Designing a minibinder against a bacterial NAD(P)H-dependent oxidoreductase

The site on this bacterial NAD(P)H-dependent oxidoreductase is built largely from loops, where aromatic rings lie among charges, amides and open backbone. A binder has to cover the greasy parts without stranding polar groups that give up water. All structures and binding outcomes here are computed, not measured.

The target sequence: MTTSPGTLLEALRWRYATKAFDAGRTIPDDLWQTLEDTLVLTPSSYGLQPWRFLVIRDAALKAELRPHSWNQSQITDASHLVVLLARRRIESRDLDRLIDATAGARGLDPATLDGYKQMMAKDLIDGPRSATIDRWASNQVYIALGNLMTAAALLGIDTCPIEGFSPPDYDRILGLEDSDYRSCVVCPCGYRSADDRYASLAKVRYDHAELIERR

The starting 91-residue minibinder: GVLEKLSNGLKLVVMKDILADEVFVVVLNEKNQILAASNAESDKEEDIKKAYENVKPQAEKLQKKIEELGDDEEKIAKLLEKYSSGFGQIE

The two are predicted to dock like this:
């Protein structure tokens, strides 16, 4: 099962960081379900899935978040707002949960996965990466963000991932301060406004030869 | 962008995106660390002031936290990472 290379590249050229959304257009529920499934199907290191995704449609909540996103109109005007959350920490109980889920899904005795658990623990809990685990978790969330943007583009849906926001204020408003999760990156999803002058600008990318080196 | 020094020791930079007809207000401290930013409705003085007032509490709170850390550059960098979302959208 494949899509054409031309279809993929057309979608990637067609999308951009949407500067203005049409507040009168809503993503149909079936397409939105497909995007949610895309987020869930995202690969992660070890399969640990150190994320959650908040899907926000409520206008009042969007309005409360917008001042903490530099008043960017995409926050209120997009059909759906995704706040991509990352784990604050990874602990042994998280590894146990993954082991149990893996054993259940594959019909295995959990004990056969003890080596896998020990490898994860040595890397993420008992080794140097534990000191920067928040960075590791953010890296995983950005895989999901990339997956979402590409899937949306293939479905004709506009996105504008935003790093220009206040994570502590989002965490307070969204009730995350005492949770295992923090706001990592925000992604408005919807349909571009006809007034968005950026829609017609040439995409700026460095030359293929500058970015791609074959060895 | 137009730089304005404020009475509380912070600096205000006004940036205009002529193509999008958008105006941004960026609040900096003396070390040019970004404390807050906001869109403004126009580049008129009253709209710039309104945009600054909307984010002033956030900027002052972050600056106070920086000052409480003194010259502990590692802790300041960690603090700023939590707030250093930049201006950005992912292009």
């Amino acid at each position: 099962m494949t899509t054409s290379p031309g279809t993929l590249l057309e979608a990637l050229r067609w999308r951009y960081a949407t500067k203005a959304f049409d507040a009168g257009r809503t993503i149909p529920d079936d397409l939105w379900q497909t995007l949610e499934d895309t987020l869930v199907l995202t690969p992660s290191s070890y399969g640990l899935q150190p994320w959650r995704f908040l899907v926000i449609r409520d206008a009042a909540l969007k309005a409360e978040l917008r001042p903490h996103s530099w008043n960017q109109s995409q926050i209120t005007d997009a059909s759906h707002l995704v706040v991509l959350l990352a784990r604050r920490r990874i602990e042994s109980r998280d590894l146990d949960r993954l082991i149990d889920a893996t054993a259940g899904a594959r019909g295995l005795d959990p004990a056969t996965l003890d080596g896998y658990k020990q490898m994860m623990a040595k890397d993420l809990i008992d080794g140097p990466r534990s000191a920067t685990i928040d960075r590791w978790a953010s890296n995983q969330v950005y895989i999901a963000l990339g997956n979402l943007m590409t899937a949306a583009a293939l479905l004709g849906i506009d996105t504008c991932p935003i790093e220009g926001f206040s994570p502590p204020d989002y965490d307070r408003i969204l009730g995350l301060e005492d949770s295992d999760y923090r706001s990592c990156v925000v992604c408005p999803c919807g349909y571009r406004s006809a007034d968005d002058r950026y829609a017609s600008l040439a995409k700026v990318r460095y030359d293929h030869a500058e970015l791609i080196e074959r060895r | 962008g137009v730089l304005e020094k404020l009475s509380n020791g912070l600096k205000l930079v006004v940036m205009k995106d002529i193509l999008a007809d958008e105006v941004f207000v960026v609040v900096l401290n003396e070390k040019n660390q970004i404390l807050a930013a906001s869109n403004a409705e126009s580049d008129k003085e009253e709209d710039i002031k309104k945009a600054y007032e909307n984010v002033k509490p956030q900027a002052e709170k972050l600056q106070k936290k920086i000052e409480e850390l003194g010259d502990d550059e590692e802790k300041i960098a960690k603090l700023l990472e939590k707030y250093s979302s930049g201006f950005g959208q992912i292009e």

1. We begin with A37G+N39K, on the binder's fourth strand. A37 packs against target W70, and N39 pairs with that residue backbone to backbone. The predicted effect on binding, judged against the start, is an improvement, making this the running best. K39 keeps the pairing and G37 only grazes the target, while binder F24 and I34 now meet W70. Removing the methyl may make room for the indole, though neither substitution is tested alone.

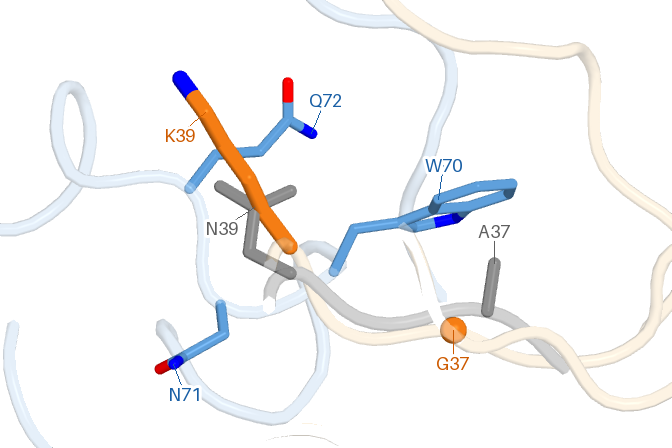
N39K and A37G beside target W70, N71 and Q72, with old side chains gray, new ones orange and target residues blue. Each close-up shows one of several predicted models, with close polar atoms joined by dashes; the discussion ignores those that don't recur across predictions.

2. Next, L19R+A36Q+Q89N is examined. Binder L19 brushes target L201, A36 has no steady partner, and Q89 hydrogen-bonds to target K19 and Q72 and lies against C160. Predicted binding is enhanced, and all three substitutions carry forward. N89 keeps those bonds and adds target Q74, while R19 and Q36 make only glancing contact. Binder E22 gains a salt bridge to target K19, and F87 settles on W70. The shorter amide plausibly fits this polar pocket better, but the credit is shared.

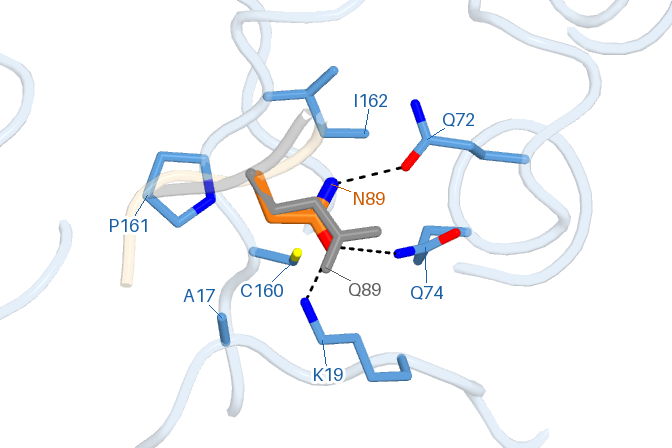
Q89N among target K19, Q72, Q74 and C160.

3. In G86N+N89V, the glycine skims target W70, E163 and G164, and the asparagine bonds to K19, Q72 and Q74. This design is expected to come out far behind the running best. N86 gains contact with W70, but V89 keeps only the packing on target C160. Valine cannot satisfy the polar groups around it, a likely cost.

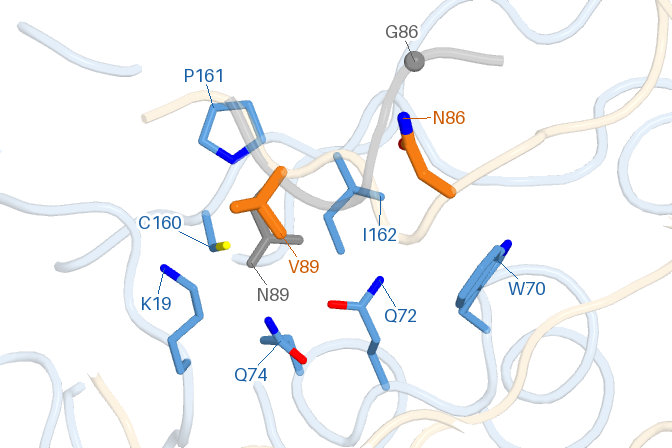
N89V and G86N near target K19, W70, Q72 and Q74.

4. A20F+S38A+I90V alters an alanine resting on target Y198, a serine bonded to N71, and an isoleucine lying on P161 and E163. Predicted binding worsens. F20 reaches target L201 as well and V90 keeps the isoleucine's partners, but A38 has no hydroxyl for N71. That lost bond may contribute, as may the loss of binder E22's salt bridge and E91's hold on target Y198.

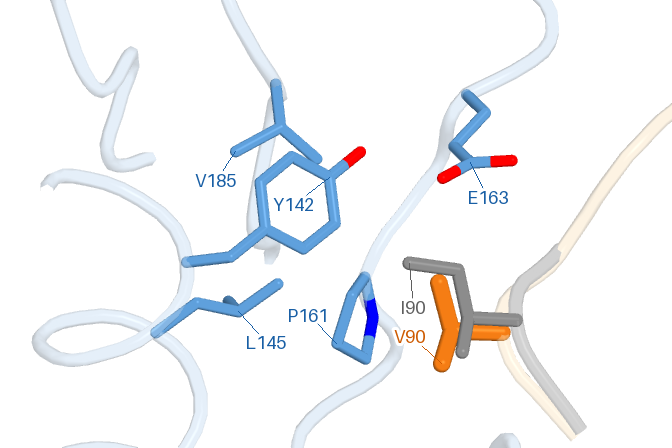
I90V near target Y142, P161 and E163.

5. Now comes A20S+K31N+Q58L+S85T. A20 rests on target Y198, K31 has no steady contact, Q58 bonds to the backbone of target P67, and S85 skims W70 and E163 to F165. Judged against the running best, the set confers improved predicted binding and is carried forward. S20, N31 and T85 behave much like their predecessors, and L58 gives up the hydrogen bond, so local contacts do not explain the gain. A subtle reseating might: binder Q36 now bonds to target D169, and I90 reaches Y142.

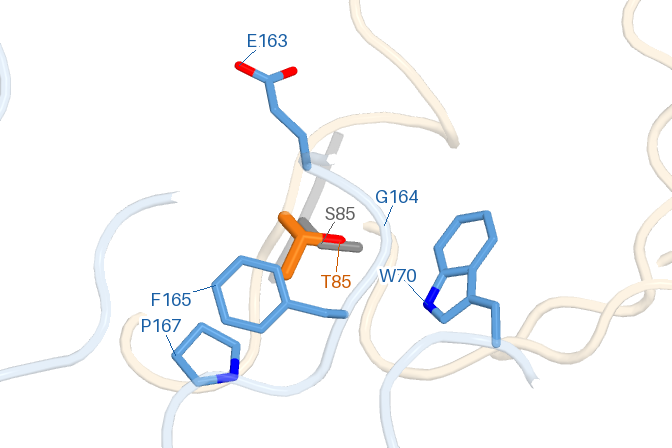
S85T beside target W70, E163, G164 and F165.

6. With G37W+K39E+I90F, we change the glycine beside target W70, the lysine paired with its backbone, and the isoleucine on Y142, P161 and E163. The predicted effect on binding is a large reduction. The binder can no longer be placed reliably, so there are no new contacts to read. Crowding by either new ring is plausible, but the charge reversal could also matter.

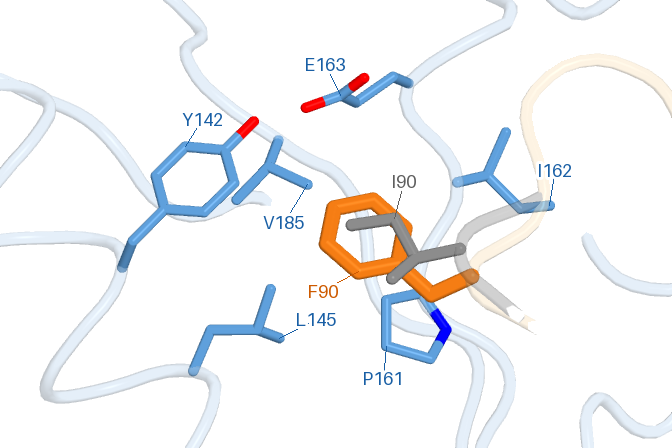
I90F near target Y142, L145, P161 and E163.

7. Here V26E+S38I+N89Q is examined. V26 packs on target W70, S38 bonds to N71, and N89 fills the polar pocket. Predicted binding is greatly diminished, with no dependable docking arrangement. Glutamine worked at binder position 89 earlier, so suspicion falls more on putting a carboxylate against the indole and losing the serine hydroxyl.

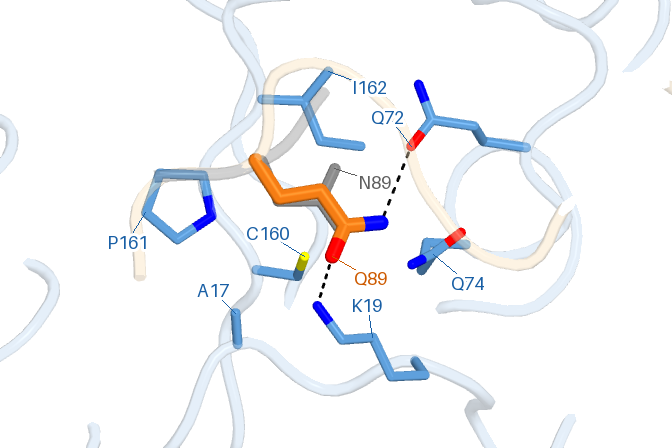
N89Q among target K19, Q72, Q74 and C160.

8. F24M+N54S+Y83F replaces the rings on target W70 and P168, plus an asparagine that grazes N71. The design is expected to fall far behind the running best. Its position on the target is uncertain, and so is the cause. Flexible methionine may cover the indole less well than phenylalanine, though the other substitutions cannot be excluded.

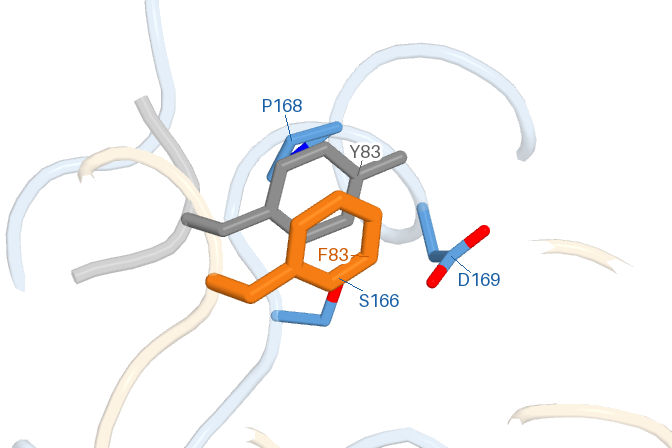
Y83F beside target S166, P168 and D169.

9. I18P+Q63L involves a loop residue and a helix residue, neither in steady contact with the target. Predicted binding holds about level, and the running best stays as it is. P18 and L63 make no lasting contact either, which probably explains the indifference.

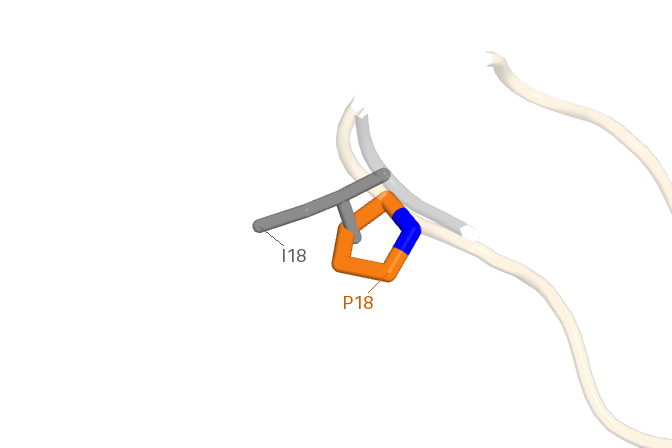
I18P, with no target residue near enough to draw.

10. In R19M+N89I, the arginine brushes target Y198 and L201, and the asparagine bonds to K19, Q72 and Q74. Against the running best, the pair confers greatly diminished predicted binding. Binder M19 finds no steady partner, while I89 packs on target A17, K19 and C160 without hydrogen bonding. As with valine, hydrocarbon contact seems a poor exchange for the amide.

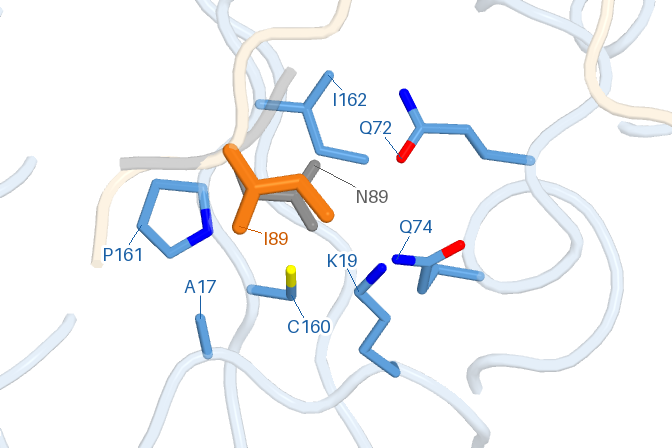
N89I among target A17, K19, Q72, Q74 and C160.

11. R19L+I34G+F87W changes that same peripheral arginine and two residues packed on target W70. The predicted effect on binding is a large reduction. W87 still meets W70, but G34 does not, and binder S38 loses its bond to N71. Leucine was tolerated at binder position 19 earlier, so a disturbed cradle around the target indole is the likelier explanation.

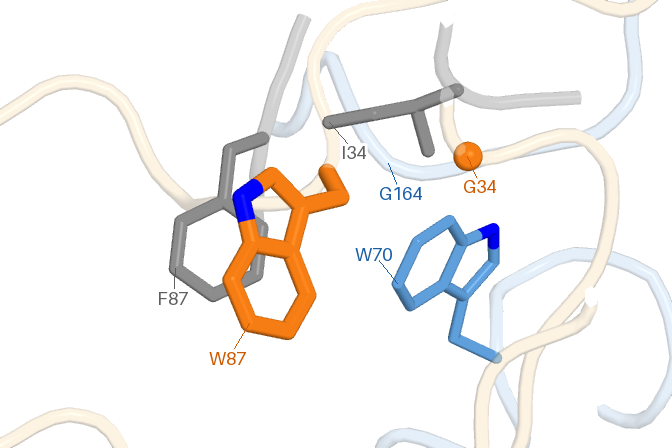
F87W and I34G around target W70 and G164.

12. We then examine S38T+L58Q+E91D. S38 bonds to target N71, L58 grazes P67 and H68, and E91 forms a salt bridge with K19 while bonding to Y198 and R205. Predicted binding is sharply diminished. T38 misses N71's hydrogen bond despite its hydroxyl, and Q58 has no steady partner. D91 keeps Y198 but loses K19 and R205, suggesting that these conservative swaps spoil reach and geometry.

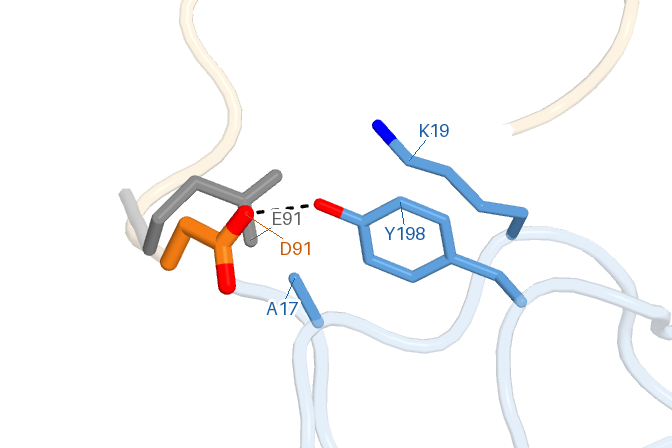
E91D near target A17, K19 and Y198.

13. S38M+G86Y+F87M+G88L replaces the serine bonded to target N71, a glycine and a phenylalanine beside W70, and a glycine paired with the backbone of E163 and G164. The prediction puts it far behind the running best. L88 keeps the pairing and both methionines pack on W70, while Y86 hardly engages. The serine's bond is gone, as are the links from binder E22 to K19 and Q36 to D169, so added bulk may be displacing polar contacts.

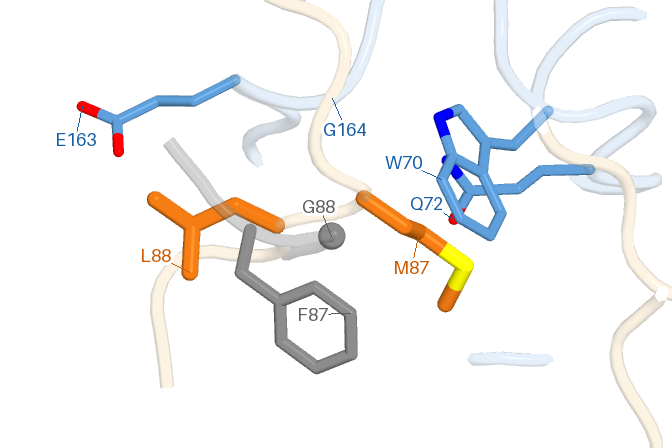
G88L and F87M near target W70, Q72, E163 and G164.

14. For K39I+N54T+N89W, the lysine pairs with target W70, N54 grazes N71, and N89 occupies the polar pocket. Predicted binding worsens greatly. I39 retains the backbone pairing and T54 remains marginal. W89 packs on target A17, K19 and C160 without the amide's bonds, and binder E91 loses its salt bridge, again pointing to unmet polar groups.

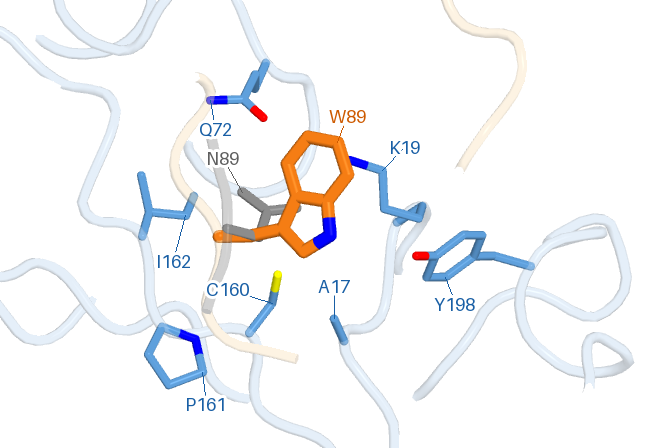
N89W among target A17, K19, Q72, C160 and Y198.

15. K82W+G86N+N89T+I90Y alters a lysine brushing target P167 and P168, the glycine near W70, the pocket asparagine, and the isoleucine on Y142, P161 and E163. Judged against the running best, it confers far weaker predicted binding. No trustworthy complex emerges. Threonine may be too short to replace the amide and tyrosine too large for its slot, but neither is isolated.

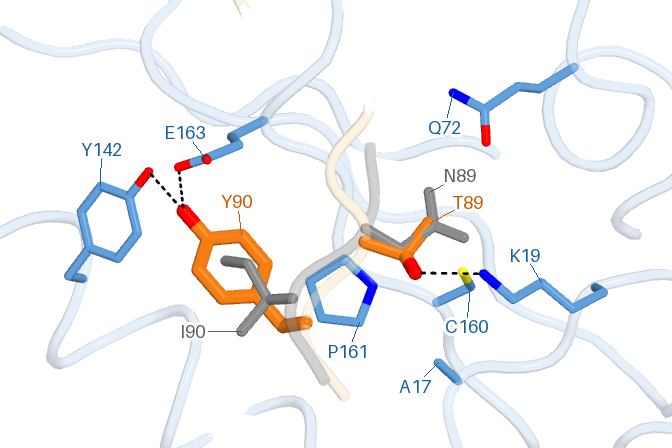
I90Y and N89T near target K19, Q72, Y142, P161 and E163.

The overall best is design 5, which includes the substitutions of designs 1 and 2. Its modelled interface is confident, and it is predicted to bind far better than the start.

Its sequence: GVLEKLSNGLKLVVMKDIRSDEVFVVVLNENNQILQGSKAESDKEEDIKKAYENVKPLAEKLQKKIEELGDDEEKIAKLLEKYSTGFGNIE

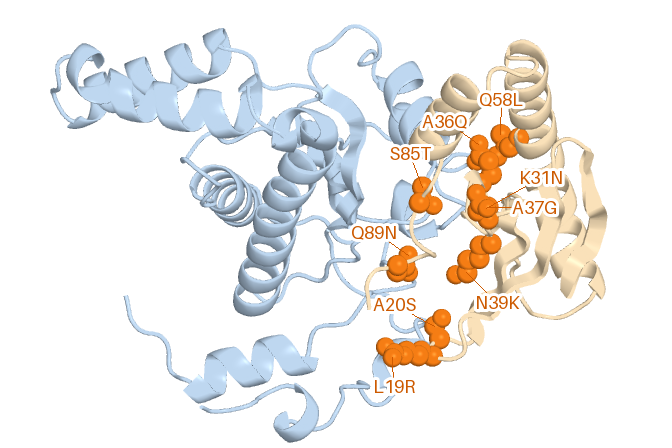
The final complex, with the target pale blue, the binder pale orange and side chains that differ from the start as orange spheres.

The predictions favor a hydrophobic cradle for target W70, made from binder F24, V26, I34 and F87, with a small residue at 37. Next to it, binder residue 39 pairs with W70 through its backbone, and S38 offers a small hydroxyl to target N71. Every design replacing that serine fares worse, although always alongside other substitutions.

The binder's tail carries the other main contacts. G88 and I90 pair with the target backbone, and I90 lays a branched aliphatic side chain on Y142, P161 and E163. Position 89 favors an amide, apparently best asparagine, for target K19, Q72 and Q74. Glutamates at binder 22 and 91 complement target K19, while binder Q36 meets D169 and Y83 covers P168.

The predictions argue against hydrophobic residues at binder 89, large rings at 37 or 90, a shorter acid at 91, and thinning or charging the cradle. On this site, extra packing does not appear to repay the loss of well-placed polar bonds.